# Substitutions in an antibody Fv modelled against a Pseudodesulfovibrio protein

The target is a coil-containing protein from Pseudodesulfovibrio, or possibly one domain of it.

Target sequence: MNENAKIRELEAQVKRLQKDCAEAYQAFGHLSYYFDDDECKDCEKILDNLAAAANGDPRPHDDLHPWPRGKLTYVPDDEE

Starting Fv, numbered sequentially along each chain: VH: QVQLQQPGAELVKPGASVKLSCKASGYDSPYYKIHWVKQRPGHGLEWIGEIDMYIGIKNYNEKIQKKATLTADKSSSTAFMQLSSLTSEDSAVYYCARHVFFRSRPVWGAGTTVTVSS VL: DILLTQSPAILSVSPGERVSFSCRASQSVDSFLHWYQQRTNGSPRLLIKYASKLISGIPSRFSGSGSGTDFTLSINSVESEDIANYYCQQSYSRTITFGSGTKLEIK

Structure prediction before any mutation:
């Protein structure tokens, strides 16, 4: 009983994450219309990984590098 | 090399429906979109919509969404566009084009000429 | 929808002349404006991406410029194989639109 309820909860979480990956794939894919297409060499591989994740498929690319266009720097606010 | 195969011509009667195909061959990626574009004689190019061949998400030109229905058969790498309730305004060449995000050059089919004849 | 207006509808020039094609957008599309060539009975062929980026394999006599709402495609020395219709296309919005087209004729 607890295991079946946990399985249903995990399945719902997976479905939600798959939807998030599909939405991220479409949003990031559309960003290619706003950039020069030679500015992010790994962007196609990142999109492929998101598409595969959206369908629950194995990850096609394990050899990604951080993309060279700008960096998002997170500065944690430990004092809150 | 990637190629898109479209039938050359379709002759149909007013009020009927037609289902146009676009078969991709020579794959280099399963992660792509197929766009559909209409061109009436003496007119420019009109974007109909797109379908993602891997995840199945579709986007339509709002002005024509009720005319066209996009589907795909992933196992045969074939995209389809069904046009319903045909009129003479639907007589046109219909192109498909393959687009992979972040790639410079789309691949275009040769187009299907649809003739709606009363 | 973003309207793309091309002018003139027909350009008639002699071989070797410079020609320019104009495309005006109804609102800014930044640099997300692309140029296509379509010969009679042919499929569209991408020439210029992102206003000014020449596609590999396209002759260097083709060039593009502009941003925002006003864009220009130029051929600095027209050749007979350049007889075609030319269309601009924007990808700034989700709804892709094409320009009205300009036909190039050689005298």
């Amino acid at each position: 009983m607890n295991e079946n309820a946990k399985i249903r909860e995990l399945e719902a979480q997976v479905k939600r994450l798959q939807k998030d990956c599909a939405e991220a794939y479409q949003a990031f894919g559309h960003l290619s219309y706003y950039f020069d297409d030679d500015e992010c060499k790994d962007c196609e591989k990142i999109l492929d990984n998101l598409a595969a994740a959206a369908n629950g498929d194995p990850r096609p690319h394990d050899d990604l590098h951080p993309w060279p266009r700008g960096k998002l720097t997170y500065v944690p606010d430990d004092e809150e | 090399q990637v190629q898109l195969q479209q039938p050359g011509a379709e002759l149909v009667k007013p009020g009927a429906s037609v289902k146009l195909s676009c078969k991709a061959s020579g794959y280099d990626s399963p992660y792509y979109k197929i766009h559909w574009v209409k061109q009436r004689p003496g007119h420019g190019l009109e974007w109909i919509g797109e379908i993602d061949m891997y995840i199945g998400i579709k986007n339509y030109n709002e002005k024509i969404q009720k005319k066209a229905t996009l589907t795909a058969d992933k196992s045969s790498s074939t995209a389809f566009m069904q046009l319903s309730s045909l009129t003479s305004e639907d007589s046109a060449v219909y192109y498909c084009a393959r687009h992979v995000f972040f790639r410079s050059r789309p691949v275009w089919g040769a187009g299907t000429t649809v003739t709606v004849s009363s | 929808d973003i309207l793309l207006t091309q002018s003139p509808a027909i350009l008639s020039v002699s071989p070797g002349e410079r020609v320019s094609f104009s495309c005006r957008a109804s609102q800014s599309v930044d640099s997300f404006l692309h140029w296509y060539q379509q010969r009679t009975n042919g499929s569209p062929r991408l020439l210029i991406k992102y206003a000014s980026k020449l596609i590999s394999g396209i002759p260097s006599r083709f060039s593009g410029s502009g941003s925002g709402t006003d864009f220009t495609l130029s051929i600095n020395s027209v050749e007979s194989e350049d007889i075609a219709n030319y269309y601009c296309q924007q990808s700034y919005s989700r709804t892709i639109t094409f320009g009205s087209g300009t036909k190039l004729e050689i005298k």

All structures and outcomes here are computed predictions, untested by experiment.

## Round 1: heavy D52→G/F102→T

All told, heavy D52→G/F102→T is predicted to bind far more weakly than the starting design. Originally, heavy D52 in CDR-H2 hydrogen-bonds to target Y25, and heavy F102 in CDR-H3 rests against target S32, C43 and L47. The variant cannot be placed reliably, and either loss could be responsible.

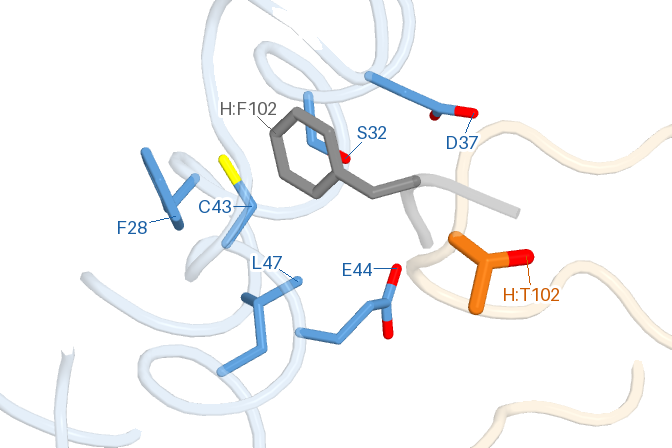
Heavy F102→T near target S32, C43 and L47, with the old side chain gray, the new one orange and target residues blue. The close-ups each come from a single predicted structure, whose polar contacts are dashed; the text follows the consensus of the predictions, so the two can differ.

## Round 2: heavy F102→T/light Y92→D

Relative to the starting design, heavy F102→T/light Y92→D is expected to disfavor complex formation. Again no dependable complex emerges. Light Y92 in CDR-L3 only grazes target H30, so suspicion falls on threonine being too small to replace the heavy F102 ring.

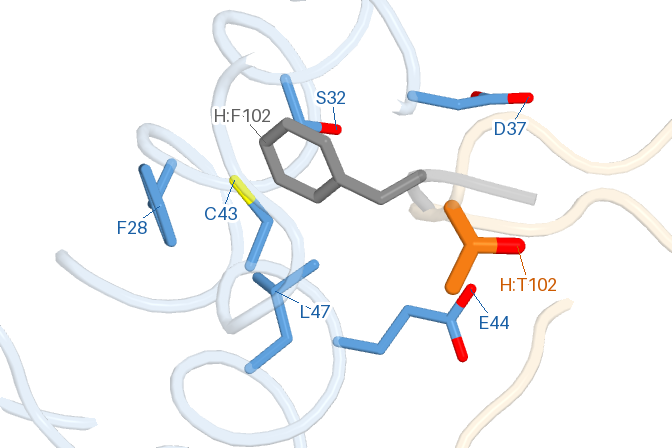
Heavy F102→T beside target F28, S32, C43 and L47.

## Round 3: heavy R103→I/light R94→T

The modelled binding of heavy R103→I/light R94→T is judged worse. Heavy R103 forms a salt bridge with target E44, whereas light R94 merely brushes target H30. The variant's placement is uncertain, but removing two positive charges may suit this acidic target poorly.

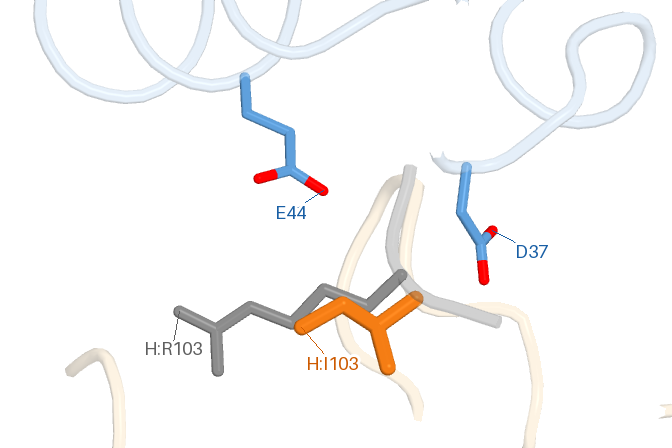
Heavy R103→I with target D37 and E44.

## Round 4: heavy H99→R/F101→Y

Heavy H99→R/F101→Y improves predicted binding, and both CDR-H3 substitutions are carried forward. Heavy R99 still lies against target Y33, without the histidine's hydrogen bond. Heavy Y101 retains contact with target Y25, G29 and L47, adds Y33 and E44, and hydrogen-bonds to D48. This broader coverage may outweigh the lost salt bridge between light K49 and target D37.

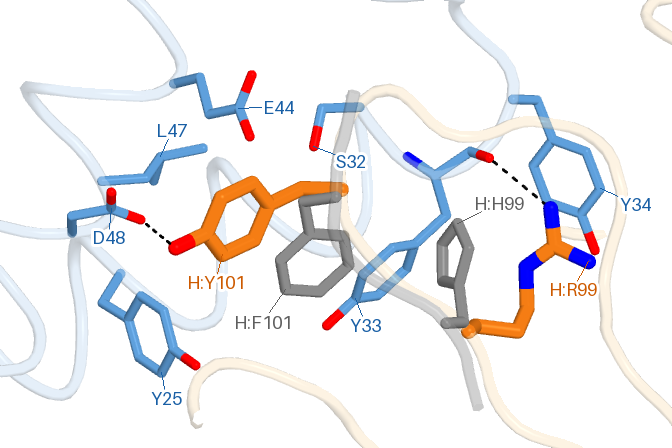
Heavy H99→R/F101→Y among target Y25, Y33, L47 and D48.

## Round 5: heavy Y31→W/light Y50→K

Overall, heavy Y31→W/light Y50→K binds more weakly in the model than the best design so far. In CDR-H1, heavy position 31 shifts from target D48 and A51 to E44, L47 and D48. Heavy Y54 loses its hydrogen bonds to target N55 and D57, perhaps displaced by the larger ring. In CDR-L2, light K50 still meets target Y34 but offers it no aromatic face.

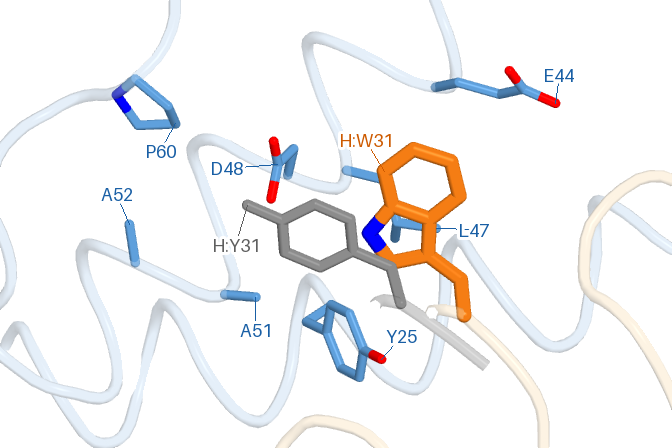
Heavy Y31→W near target E44, L47, D48 and A51.

## Round 6: heavy R99→L/F102→Y

Against the best design so far, heavy R99→L/F102→Y is predicted to disfavor the complex strongly. Heavy R99 covers target Y33, and heavy F102 sits among target S32, F35, C43, E44 and L47. No trustworthy arrangement is found for the variant, so the contacts cannot apportion the loss.

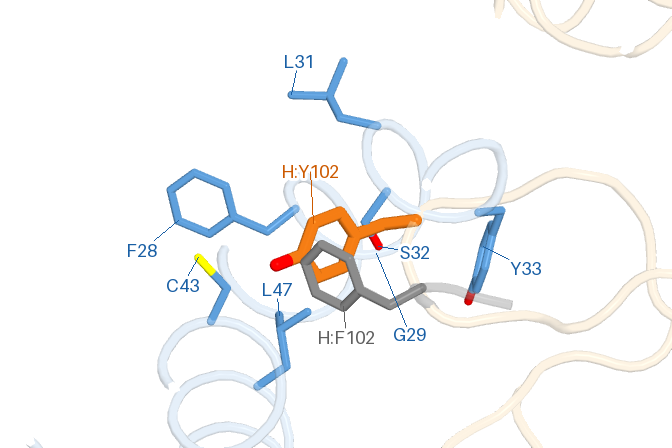
Heavy F102→Y laid onto the earlier design's pose, near target S32, Y33, C43 and L47.

## Round 7: heavy F102→R/light Y92→F

Predicted binding for heavy F102→R/light Y92→F comes out worse. Heavy R102 keeps target S32 and C43, hydrogen-bonds to the F35 backbone and pairs with D37, but abandons E44 and L47. Light F92 gains only a glancing contact with target H30. The new polar bonds apparently fail to repay the lost hydrophobic packing.

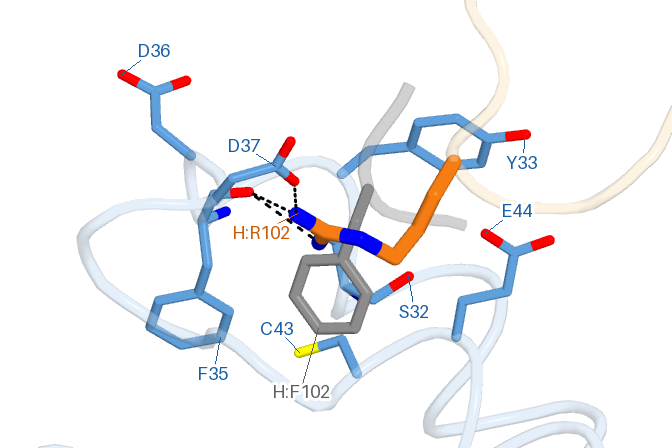
Heavy F102→R with target S32, F35, D37 and C43.

## Round 8: heavy F102→Y/light Y50→L

Heavy F102→Y/light Y50→L impairs modelled binding. Heavy Y102 touches only target E44, giving up S32, F35, C43 and L47, possibly because its hydroxyl is hard to bury here. Light L50 adds target Y33 to Y34, but light H34 and K49 both leave target Y34.

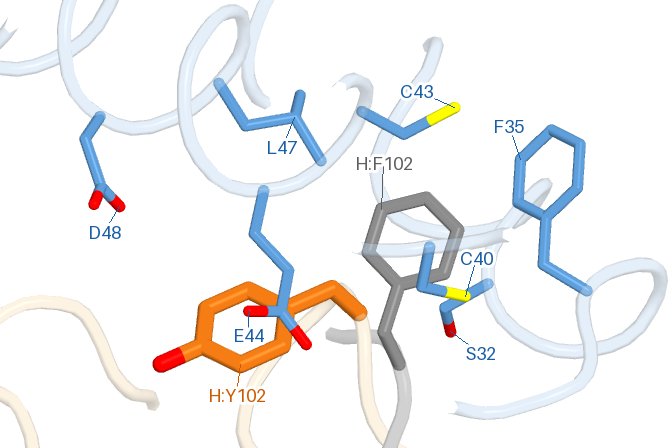
Heavy F102→Y near target F35, C43, E44 and L47.

## Round 9: heavy F102→Y/light S93→D

On balance, heavy F102→Y/light S93→D is expected to bind more weakly. Light position 93 has no lasting target contact as either residue. Heavy Y102 again retains only target E44, and heavy Y101 loses target L47. This repetition implicates the tyrosine at 102, although the added negative charge could contribute.

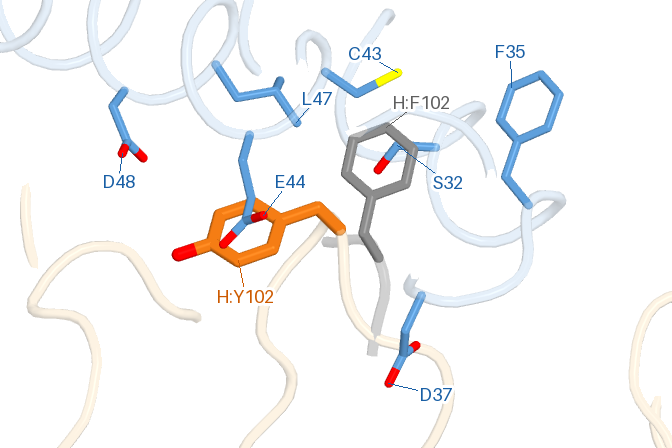
Heavy F102→Y alongside target S32, C43, E44 and L47.

## Round 10: heavy Y54→F/F102→L

Compared with the best design so far, heavy Y54→F/F102→L greatly disfavors the modelled complex. Heavy Y54 in CDR-H2 lies on target A51, A52 and N55 and hydrogen-bonds to D57, which a phenylalanine side chain cannot do. Leucine at heavy 102 remains hydrophobic but lacks the flat ring. Both changes may matter, but the variant has no well-defined position to inspect.

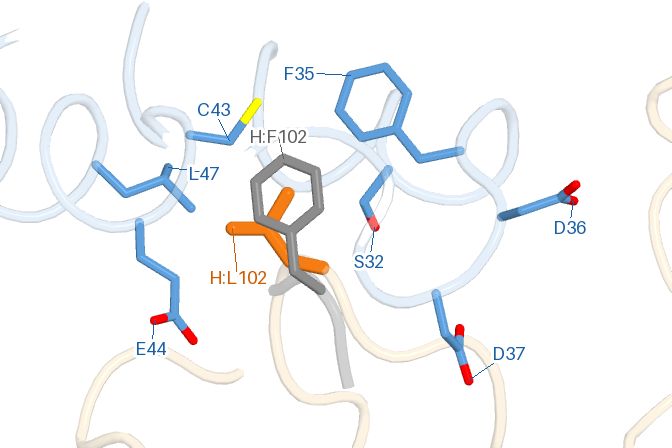
Heavy F102→L near target S32, F35, C43 and L47.

## Round 11: heavy Y31→H/light S91→T

The computed binding of heavy Y31→H/light S91→T is judged better, and both substitutions are retained. Where tyrosine rested on target D48 and A51, heavy H31 contacts Y25, L47 and D48 and hydrogen-bonds to both Y25 and D48. Meanwhile, heavy D52 releases target Y25, and light position 91 loses its backbone hydrogen bond to target H30. The compact imidazole, able to donate and accept hydrogen bonds, is the likelier source of the gain.

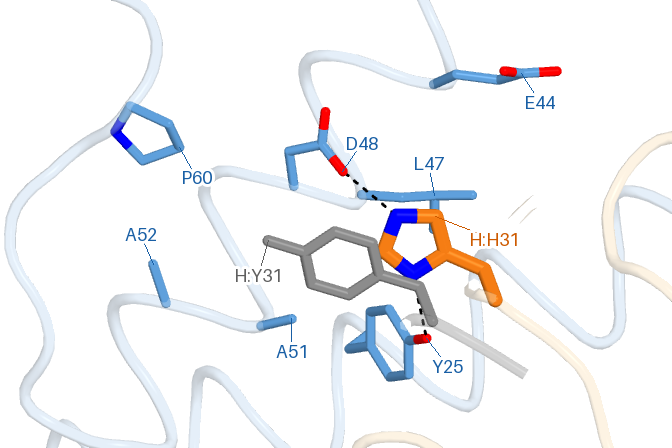
Heavy Y31→H among target Y25, L47 and D48.

## Round 12: heavy I57→L/F102→Y

Heavy I57→L/F102→Y leaves predicted binding essentially unmoved and is not kept. In CDR-H2, heavy L57 meets target Q26 as isoleucine does. Heavy Y102 loses target F28 and gains E44, but this time preserves C43, L47 and the backbone hydrogen bond to S32. Tyrosine thus seems tolerable when it stays seated.

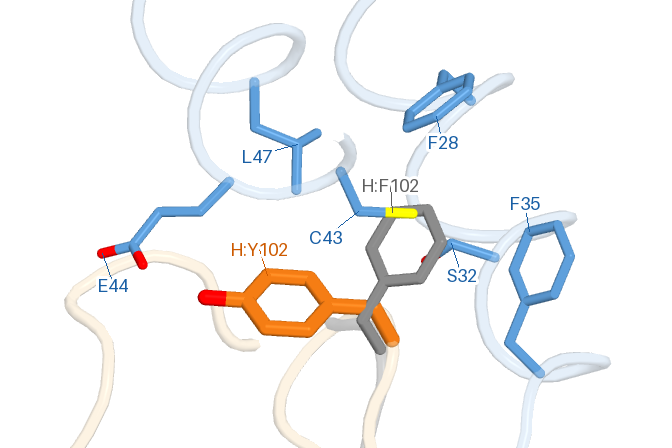
Heavy F102→Y with target F28, S32, C43 and L47.

## Round 13: heavy I57→L/R99→Q

Taken together, heavy I57→L/R99→Q is predicted to bind more weakly. Heavy L57 keeps target Q26 and adds A22. Heavy Q99 only skims target S32 and Y33, losing the packing and backbone hydrogen bond that R99 makes with Y33. Heavy Y101 also leaves that ring. Since the leucine appears tolerated in round 12, losing arginine is the more plausible cause.

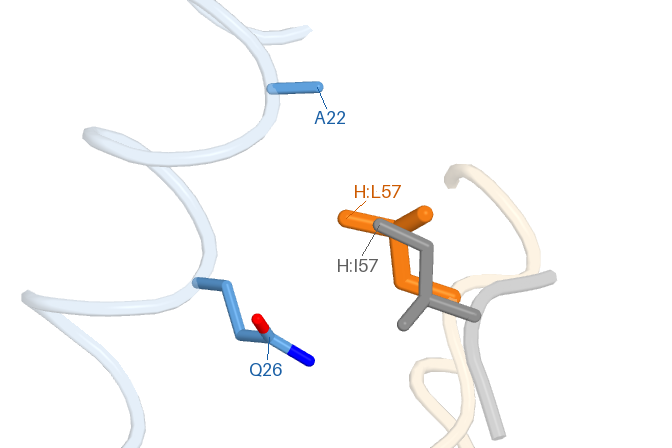
Heavy I57→L beside target A22 and Q26.

## Round 14: heavy Y101→F/light Y50→F

Relative to the best design so far, heavy Y101→F/light Y50→F seems to favor complex formation in the model, and both substitutions are carried forward. Heavy 101 keeps target Y25, G29, Y33 and L47, light 50 keeps target Y33 and Y34, and heavy K33 gains a hydrogen bond to target Q26. Neither tyrosine makes a hydrogen bond to the target by this stage, so removing their hydroxyls may ease burial.

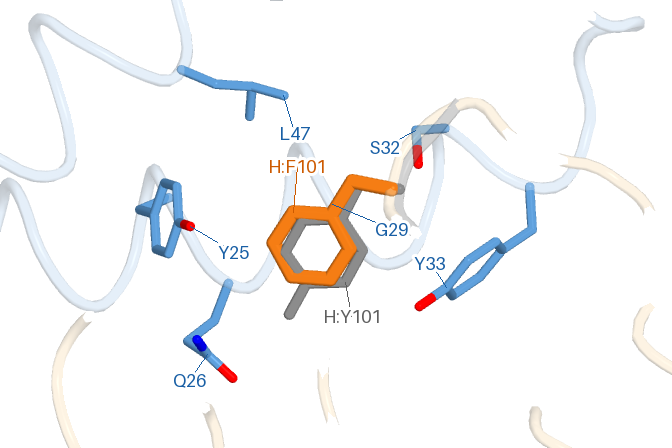
Heavy Y101→F among target Y25, G29, Y33 and L47.

## Round 15: heavy D52→S/light F50→W

The predicted binding of heavy D52→S/light F50→W is judged far worse. Heavy S52 preserves the hydrogen bond to target Q26, while the bond from heavy K33 moves to that residue's backbone. Light W50 keeps target Y34 but loses Y33, which also loses heavy F101 and its hydrogen bond with heavy R99. Tryptophan may crowd this region, although replacing the aspartate could also be costly, as in round 1.

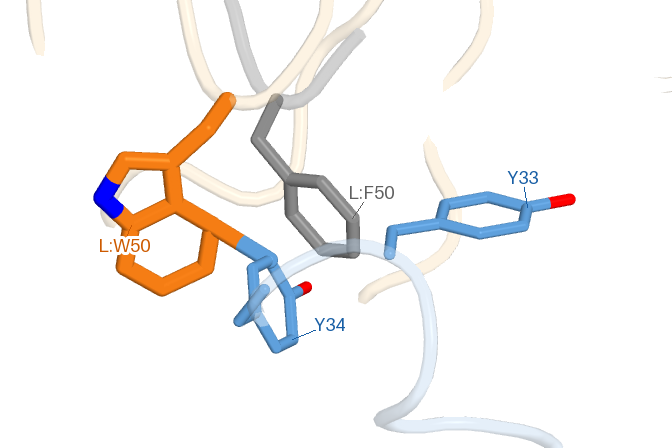
Light F50→W with target Y33 and Y34.

## Final design and target preferences

The best design overall comes from round 14 and carries heavy Y31→H/H99→R and light Y50→F/S91→T, with heavy 101 restored to phenylalanine. It is predicted to bind far better than the starting design, with moderate confidence in the interface.

Final Fv: VH: QVQLQQPGAELVKPGASVKLSCKASGYDSPHYKIHWVKQRPGHGLEWIGEIDMYIGIKNYNEKIQKKATLTADKSSSTAFMQLSSLTSEDSAVYYCARRVFFRSRPVWGAGTTVTVSS VL: DILLTQSPAILSVSPGERVSFSCRASQSVDSFLHWYQQRTNGSPRLLIKFASKLISGIPSRFSGSGSGTDFTLSINSVESEDIANYYCQQTYSRTITFGSGTKLEIK

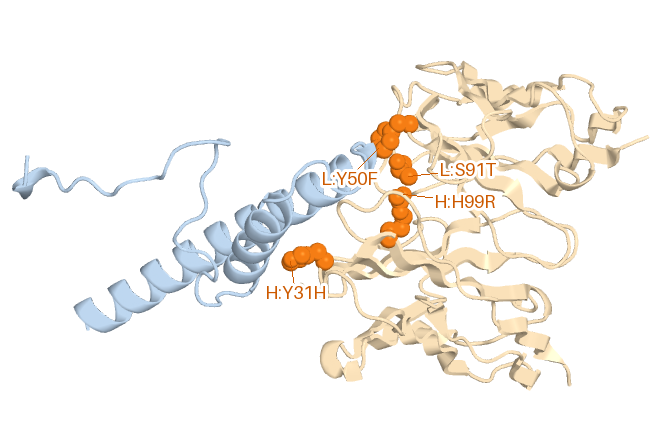
The final complex, with the target pale blue, the binder pale orange and side chains that differ from the start as orange spheres.

Because every round changes two residues, preferences at single positions are inferences. The predictions favor aromatic packing on the target's helices: heavy F101 over target Y25, G29, Y33 and L47, heavy F102 against target F28, S32, F35, C43 and L47, and light F50 on target Y33 and Y34.

Around this core, they favor heavy H31 bridging target Y25 and D48, heavy R99 on target Y33, and heavy K33 and D52 bonding to target Q26. Heavy I55 and I57 supply aliphatic contacts there, while light K49 and heavy S104 meet the target's acidic loop at D36 and D37, respectively.

The predictions argue against nonaromatic residues at heavy 102, where even tyrosine is at best neutral. They also disfavor tryptophan at heavy 31 or light 50, replacing heavy D52 or R99, and changes that loosen the packing on target Y33 or L47.